# Editing a minibinder against antibiotic biosynthesis monooxygenase

The target is antibiotic biosynthesis monooxygenase.

Target sequence: MIMRTWRGWTRREDADAYADYLMETGHPGYVSTPGNQGVTFTRRDDGDRTEFFLVTLWESWEAVRAFAGDEPGTAVFYPQDDRYLVDRETTVDHFEVFAH

Starting binder sequence: GLSKAQRAERERLLTIMEFVSIGIENVKVIRDNNAARLKKLLNDAAGDQEKIDKYKLAVSYLSAMVEKLIGLYERLEVELAAV

Predicted structure:
Amino acid sequence: MIMRTWRGWTRREDADAYADYLMETGHPGYVSTPGNQGVTFTRRDDGDRTEFFLVTLWESWEAVRAFAGDEPGTAVFYPQDDRYLVDRETTVDHFEVFAH
Amino acid sequence: GLSKAQRAERERLLTIMEFVSIGIENVKVIRDNNAARLKKLLNDAAGDQEKIDKYKLAVSYLSAMVEKLIGLYERLEVELAAV
């Protein structure tokens, strides 16, 4: 089982809209991909910013690549992301789950 | 000119439309990655029909999601024009 993680930060006033976007567009993509074992999206306010921490579980690297493509450790961004994300991880971390 | 309330409503709609646009592109990428995996499975002589069926369903669902998000974007454009 593979845990896949990513972090991004919005301005606090944009946080609710970003959370809605993640739930309407991101979440269905994760749960529909074969081999997805769970999706946990979290947020935490930190001053004028809101941190988003996205955690997903996958049965295998095959499943991760079916979701993310052949370079799963590289985060993909669009020009519009610069308007809303004030900071972000440019990589996506992967961990072997040895107990859960 | 536009009132303060109208400018605030237009800004709200534009913000939502930008997030929907990002979502459309993200779902397309996920669809295309699933479709690439399906194509590899269909070319495999050992053929795993259970996996093939699962990836077909995922591609179909993600394609339908793209269409729904495009429809939402178009409805937001109509709302924006009416403000």

All structures and binding outcomes here are predictions from modelled complexes, not measurements.

## Variant 1

Q: Relative to the starting binder, the first parent, would changing isoleucine 22 to leucine and leucine 62 to serine be expected to raise or lower binding?

A: Lower it, most likely. The parent's Ile22 rests against target Tyr21 and Gln80, while its Leu62 grazes target Gly29 and Ser32. Altered branching at 22 or lost bulk at 62 could loosen the fit, but the variant cannot be placed reliably.

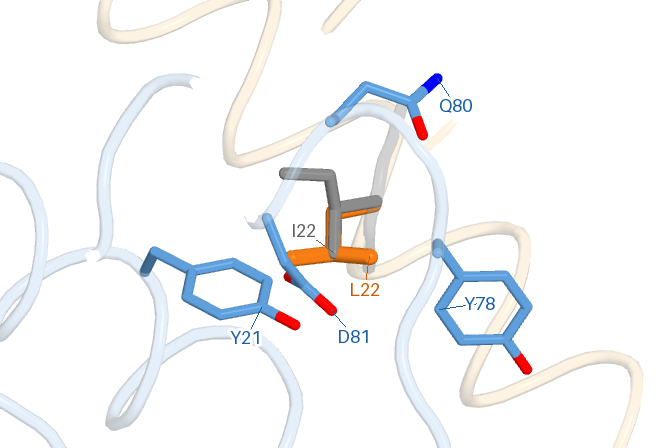
Isoleucine 22 (gray) to leucine (orange), with target Tyr21, Tyr78, Gln80 and Asp81 in blue. Here and below, any dashes link polar atoms that lie close in one sampled model; the text follows the consensus of the predictions, so the two can differ.

## Variant 2

Q: Imagine changing the parent's asparagine 26 to arginine and tyrosine 55 to leucine. How would affinity compare?

A: Lower affinity is predicted. Binder Asn26 hydrogen-bonds to target Tyr21 and Tyr78, and binder Tyr55 lies against target Pro34 and Ala66. The new contacts are uncertain, but arginine may be too long to keep those bonds, and leucine lacks the ring's broad face.

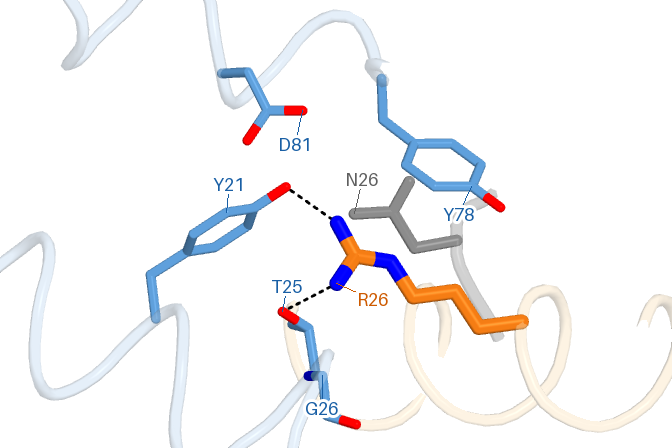
Asparagine 26 to arginine, with target Tyr21, Thr25 and Tyr78.

## Variant 3

Q: Does changing glutamate 18 to isoleucine and alanine 58 to isoleucine make a poorer binder?

A: Yes, a poorer one is predicted. Binder Glu18 forms a salt bridge with target Arg83 and a hydrogen bond with target Tyr84, both impossible for isoleucine's side chain. Enlarging binder Ala58 might also crowd target Pro34. No dependable structure emerges to test either idea.

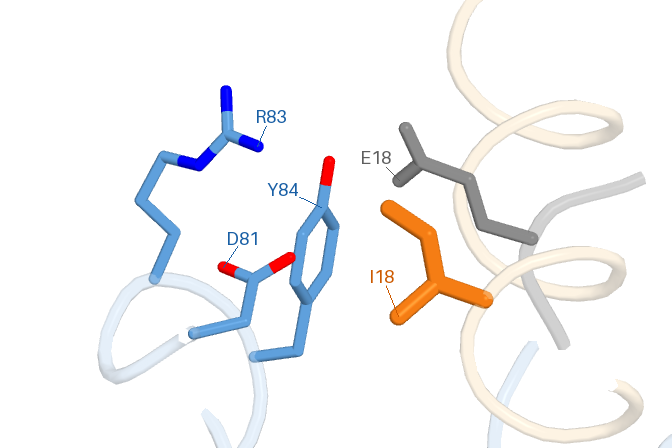
Glutamate 18 to isoleucine, with target Asp81, Arg83 and Tyr84.

## Variant 4

Q: Would changing lysine 54 to phenylalanine and valine 66 to isoleucine be expected to strengthen or weaken binding?

A: Weaken it, most likely. The parent's Lys54 leans on target Pro34, while its Val66 has no lasting target contact. The variant's placement is unresolved, and these contacts do not explain the decline.

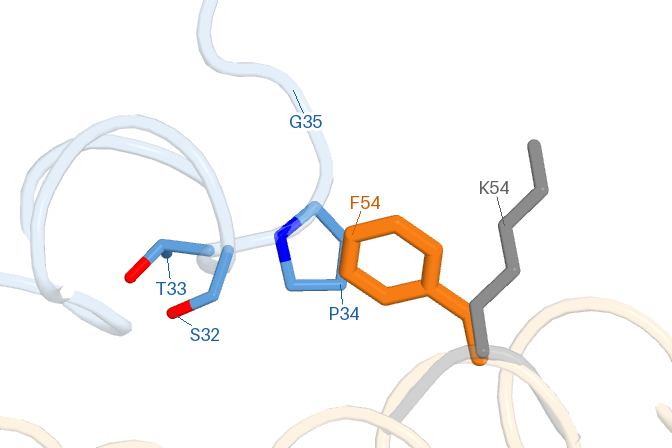
Lysine 54 to phenylalanine, overlaid on the parent's pose, with target Ser32, Thr33 and Pro34.

## Variant 5

Q: Suppose the only edits are valine 29 to alanine and isoleucine 30 to arginine. What happens to affinity?

A: It is predicted to fall. Binder Val29 only brushes target Tyr78, whereas binder Ile30 nestles against target Gly29 and Phe67. A long, charged side chain plausibly suits that nonpolar patch poorly, though neither edit is isolated and the new arrangement is uncertain.

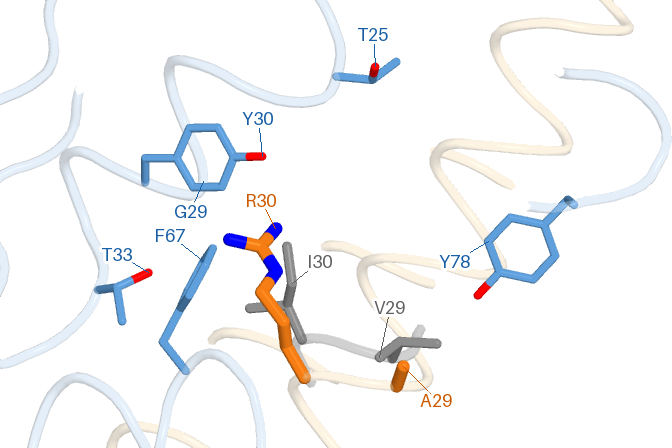
Isoleucine 30 to arginine and valine 29 to alanine, with target Gly29, Phe67 and Tyr78.

## Variant 6

Q: Is the variant with leucine 62 to glutamine and leucine 69 to serine a poorer binder than the parent?

A: Yes, according to the prediction. Binder Leu62 skims target Gly29 and Ser32, and binder Leu69 sits against target Thr25. Serine may be too small to preserve that packing, but without a trustworthy structure or separate edits, the cause stays open.

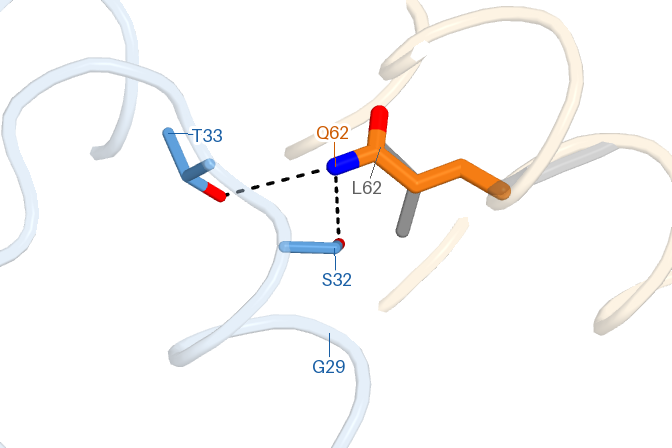
Leucine 62 to glutamine, with target Gly29, Ser32 and Thr33.

## Variant 7

Q: Should changing glutamate 18 to leucine and glycine 23 to serine raise or lower predicted binding?

A: Lower it, most likely. Leucine cannot keep binder Glu18's polar links to target Arg83 and Tyr84. Serine adds a side chain where binder Gly23 lightly meets target Tyr21 and Thr25. Either could matter, and the model settles on no clear arrangement.

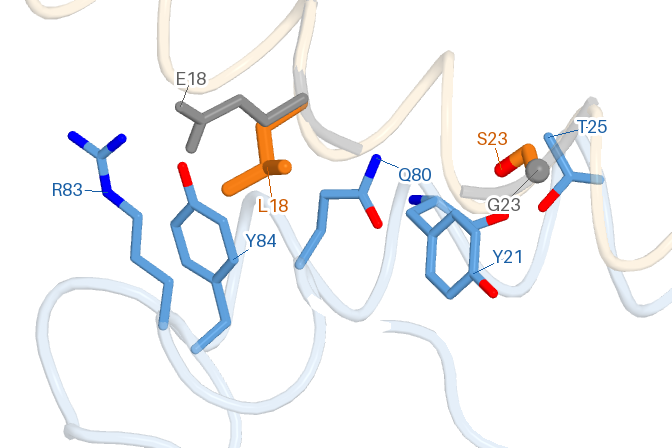
Glutamate 18 to leucine and glycine 23 to serine, overlaid on the parent's pose, with target Tyr21, Thr25, Arg83 and Tyr84.

## Variant 8

Q: Imagine changing isoleucine 22 to glutamine and asparagine 43 to lysine. How would affinity compare with the parent's?

A: It is expected to be lower. Binder Asn43 makes no steady target contact, so suspicion falls on placing a polar amide where binder Ile22 meets target Tyr21 and Gln80. That remains an inference, since the variant's contacts are unresolved.

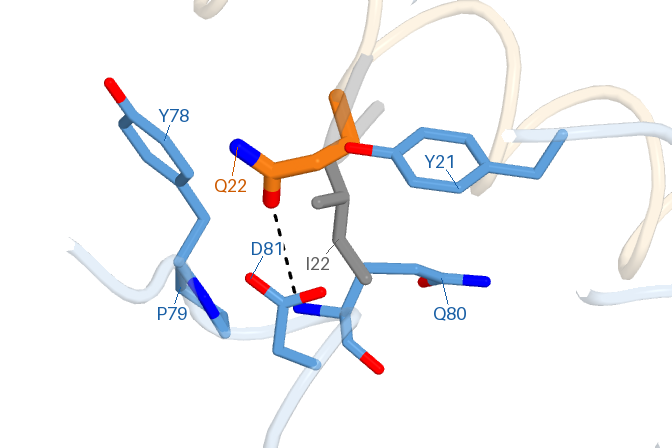
Isoleucine 22 to glutamine, with target Tyr21, Tyr78 and Gln80.

## Variant 9

Q: Does changing glutamate 25 to isoleucine and lysine 51 to aspartate give a poorer binder?

A: No, a roughly equivalent one is predicted, and the parent stays. Binder Ile25 still touches target Tyr78, although Glu25's backbone hydrogen bond to it disappears. Binder Asp51 loses Lys51's salt bridge to target Glu62, and a backbone hydrogen bond between binder Asn34 and target Ala66 also goes. These links appear dispensable here, or their loss is offset.

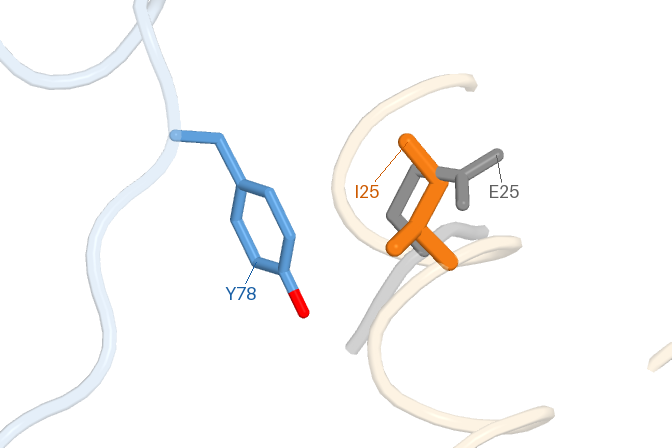
Glutamate 25 to isoleucine, with target Tyr78.

## Variant 10

Q: Would changing isoleucine 22 to valine and tyrosine 55 to glutamate be expected to raise or lower binding?

A: Lower it, most likely. Valine shortens the side chain facing target Tyr21 and Gln80. Glutamate replaces a ring lying on target Pro34 and Ala66 with a negative charge. Both could cost nonpolar packing, though no reliable complex shows this.

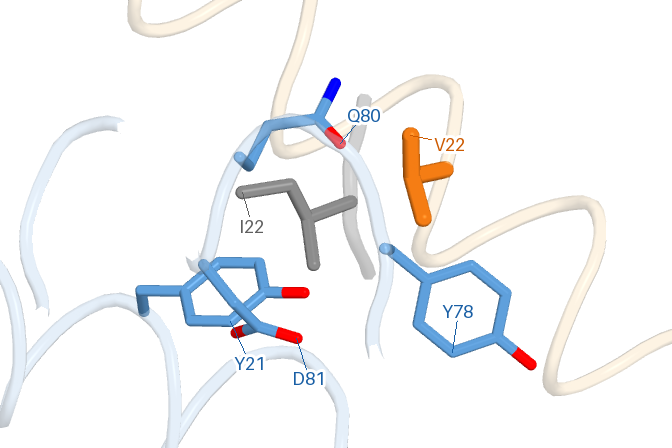
Isoleucine 22 to valine, with target Tyr21, Tyr78 and Gln80.

## Variant 11

Q: Picture the parent with phenylalanine 19 to tryptophan and alanine 58 to leucine. How would its affinity compare?

A: Computed affinity is lower. Binder Phe19 fits among target Ala17, Tyr18, Tyr21 and Tyr84, and binder Ala58 abuts target Pro34. Both edits add bulk, so crowding is plausible, but the variant's position on the target is uncertain.

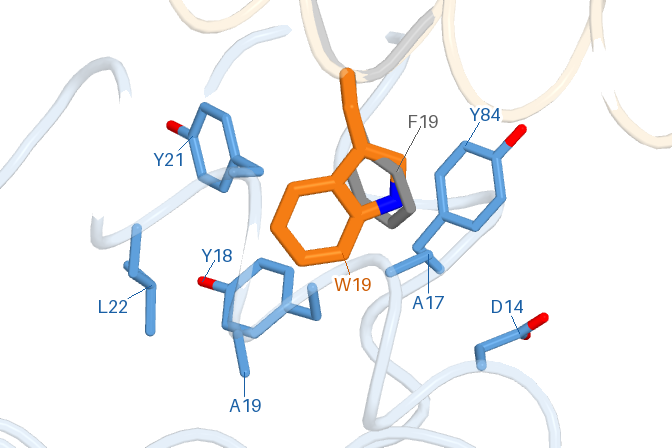
Phenylalanine 19 to tryptophan, overlaid on the parent's pose, with target Ala17, Tyr18, Tyr21 and Tyr84.

## Variant 12

Q: Is the variant with isoleucine 16 to leucine and leucine 72 to lysine a poorer binder?

A: No, it is predicted to bind better, and it becomes the parent. Neither original residue contacts the target steadily, nor does the new Leu16. Binder Lys72, however, lies against target Glu24 and forms a salt bridge with it, while binder Leu69 gains contact with the same glutamate. Pairing this acidic group with a long, positive side chain is the likeliest explanation, though the edits are not tested apart.

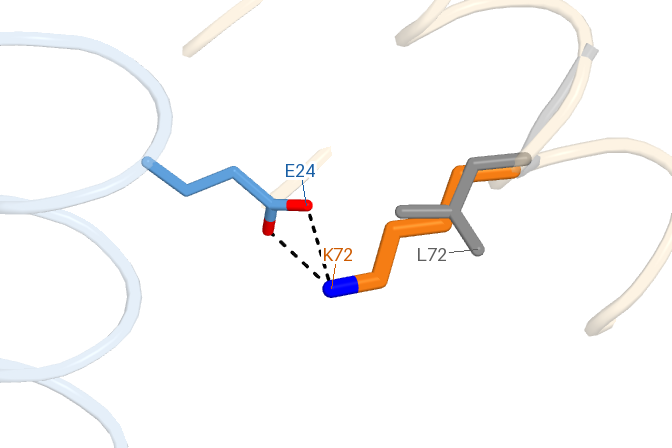
Leucine 72 to lysine, with target Glu24.

## Variant 13

Q: Relative to this new parent, would changing leucine 14 to valine and asparagine 33 to methionine raise or lower expected binding?

A: Lower it sharply, most likely. Binder Leu14 scarcely reaches target Tyr84. Binder Asn33 hydrogen-bonds to the backbone of target Phe67 and touches both that residue and target Gly69. Methionine has no amide to reproduce the bond, which may contribute, but the new contacts cannot be established.

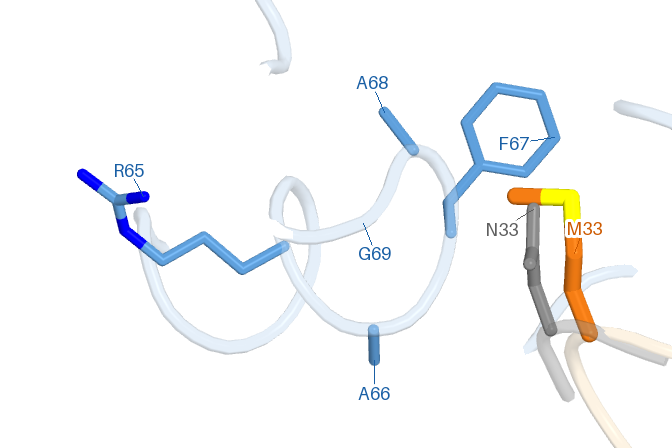
Asparagine 33 to methionine, with target Ala66, Phe67 and Gly69.

## Variant 14

Q: Imagine a version differing from the parent only by phenylalanine 19 to glutamine and lysine 54 to phenylalanine. How would affinity compare?

A: Far higher affinity is predicted, and both edits carry forward. Where binder Lys54 touches only target Pro34, Phe54 also covers target Ala63 and Ala66, a nonpolar patch suited to a ring. Binder Gln19 keeps Phe19's contact with target Tyr21 but trades target Ala17, Tyr18 and Tyr84 for Glu24.

The whole binder shifts. Its Thr15 and Glu18 release target Tyr84, its Leu16 reaches target Glu24, and its Ile22 meets target Thr25, whose backbone now hydrogen-bonds with binder Asn26. Phe54 also appears in the less favored variant 4, so any benefit seems to depend on the accompanying edits.

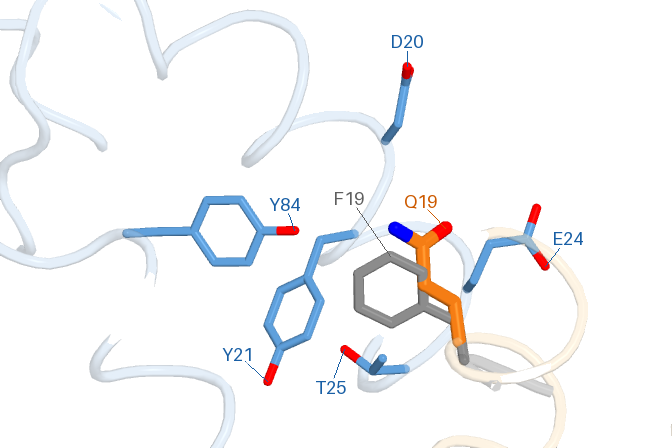
Phenylalanine 19 to glutamine, the old binder overlaid on the new pose, with target Tyr21, Glu24 and Tyr84.

## Variant 15

Q: Does changing tyrosine 61 to methionine and leucine 62 to glutamine make a poorer binder than that parent?

A: No, a better one is predicted, and it becomes the parent. Binder Met61 touches target Ser32 as well as Pro34, Tyr61's partner in the shifted complex. Binder Gln62 keeps Leu62's contact with target Ser32 and adds a hydrogen bond to target Thr33, while binder Phe54 gains contact with target Glu62.

A flexible chain and an amide may suit this partly polar stretch. The decline with Gln62 in variant 6 may therefore reflect its companion Ser69 or the earlier pose.

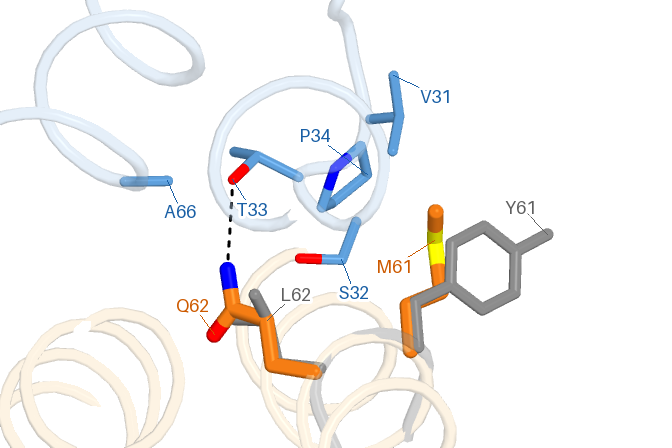
Tyrosine 61 to methionine and leucine 62 to glutamine, with target Ser32, Thr33 and Pro34.

## Variant 16

Q: Would changing leucine 57 to glutamate and alanine 58 to isoleucine be expected to raise or lower binding?

A: Lower it greatly, most likely, so the parent stays. Both positions still touch target Pro34, and binder Ile58 also reaches target Ala66. Yet binder Tyr55 loses target Ala66, and binder Met61 loses target Ser32. Isoleucine may wedge its neighbors away, and glutamate's charge may sit poorly against proline's nonpolar ring.

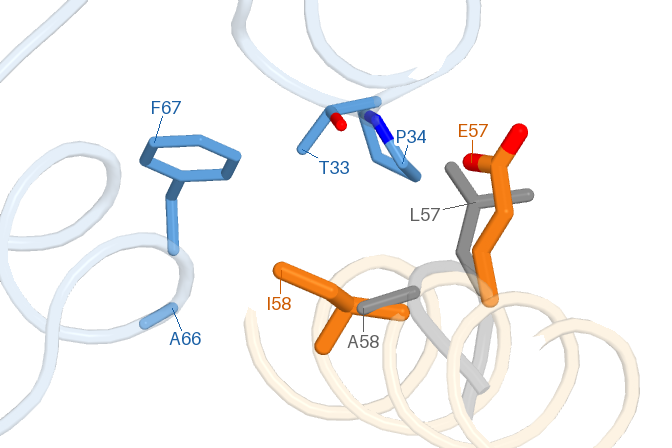
Alanine 58 to isoleucine and leucine 57 to glutamate, with target Thr33, Pro34, Ala66 and Phe67.

## The resulting design

Variant 15 is the best overall and is predicted to bind far better than the start. It carries the edits from variants 12, 14 and 15, giving the binder Leu16, Gln19, Phe54, Met61, Gln62 and Lys72.

Final sequence: GLSKAQRAERERLLTLMEQVSIGIENVKVIRDNNAARLKKLLNDAAGDQEKIDFYKLAVSMQSAMVEKLIGKYERLEVELAAV

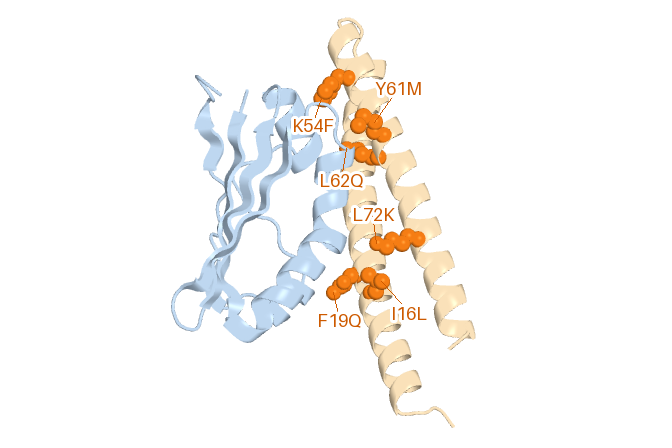
The final complex, with the target pale blue, the binder pale orange and side chains differing from the start as orange spheres.

## What this target wants from a binder

Because every edit comes paired with another, preferences at single positions are inferences.

On the binder's first helix, the predictions favor nonpolar Ile22 against target Thr25, Tyr78 and Gln80, and nonpolar Ile30 against target Gly29 and Phe67. Between them, the short amide of binder Asn26 hydrogen-bonds to target Thr25 and Tyr78. The favored design also pairs acidic Glu18 with target Arg83 and places its Leu16 and Gln19 beside target Glu24.

On the second helix, they favor aromatic Phe54 and Tyr55 over target Glu62 and Ala66, with nonpolar Leu57, small Ala58 and flexible Met61 around target Pro34. Binder Gln62 supplies an amide for target Thr33, binder Leu69 covers target Pro28, and binder Lys72 offers a positive charge to target Glu24.

The predictions argue against bulk at binder position 58, nonpolar replacements for Glu18, arginine at 26 or 30, and giving up Asn33 or Tyr55. Even close relatives of Ile22 appear only in variants predicted to bind worse, suggesting that shape matters there as well as nonpolar character.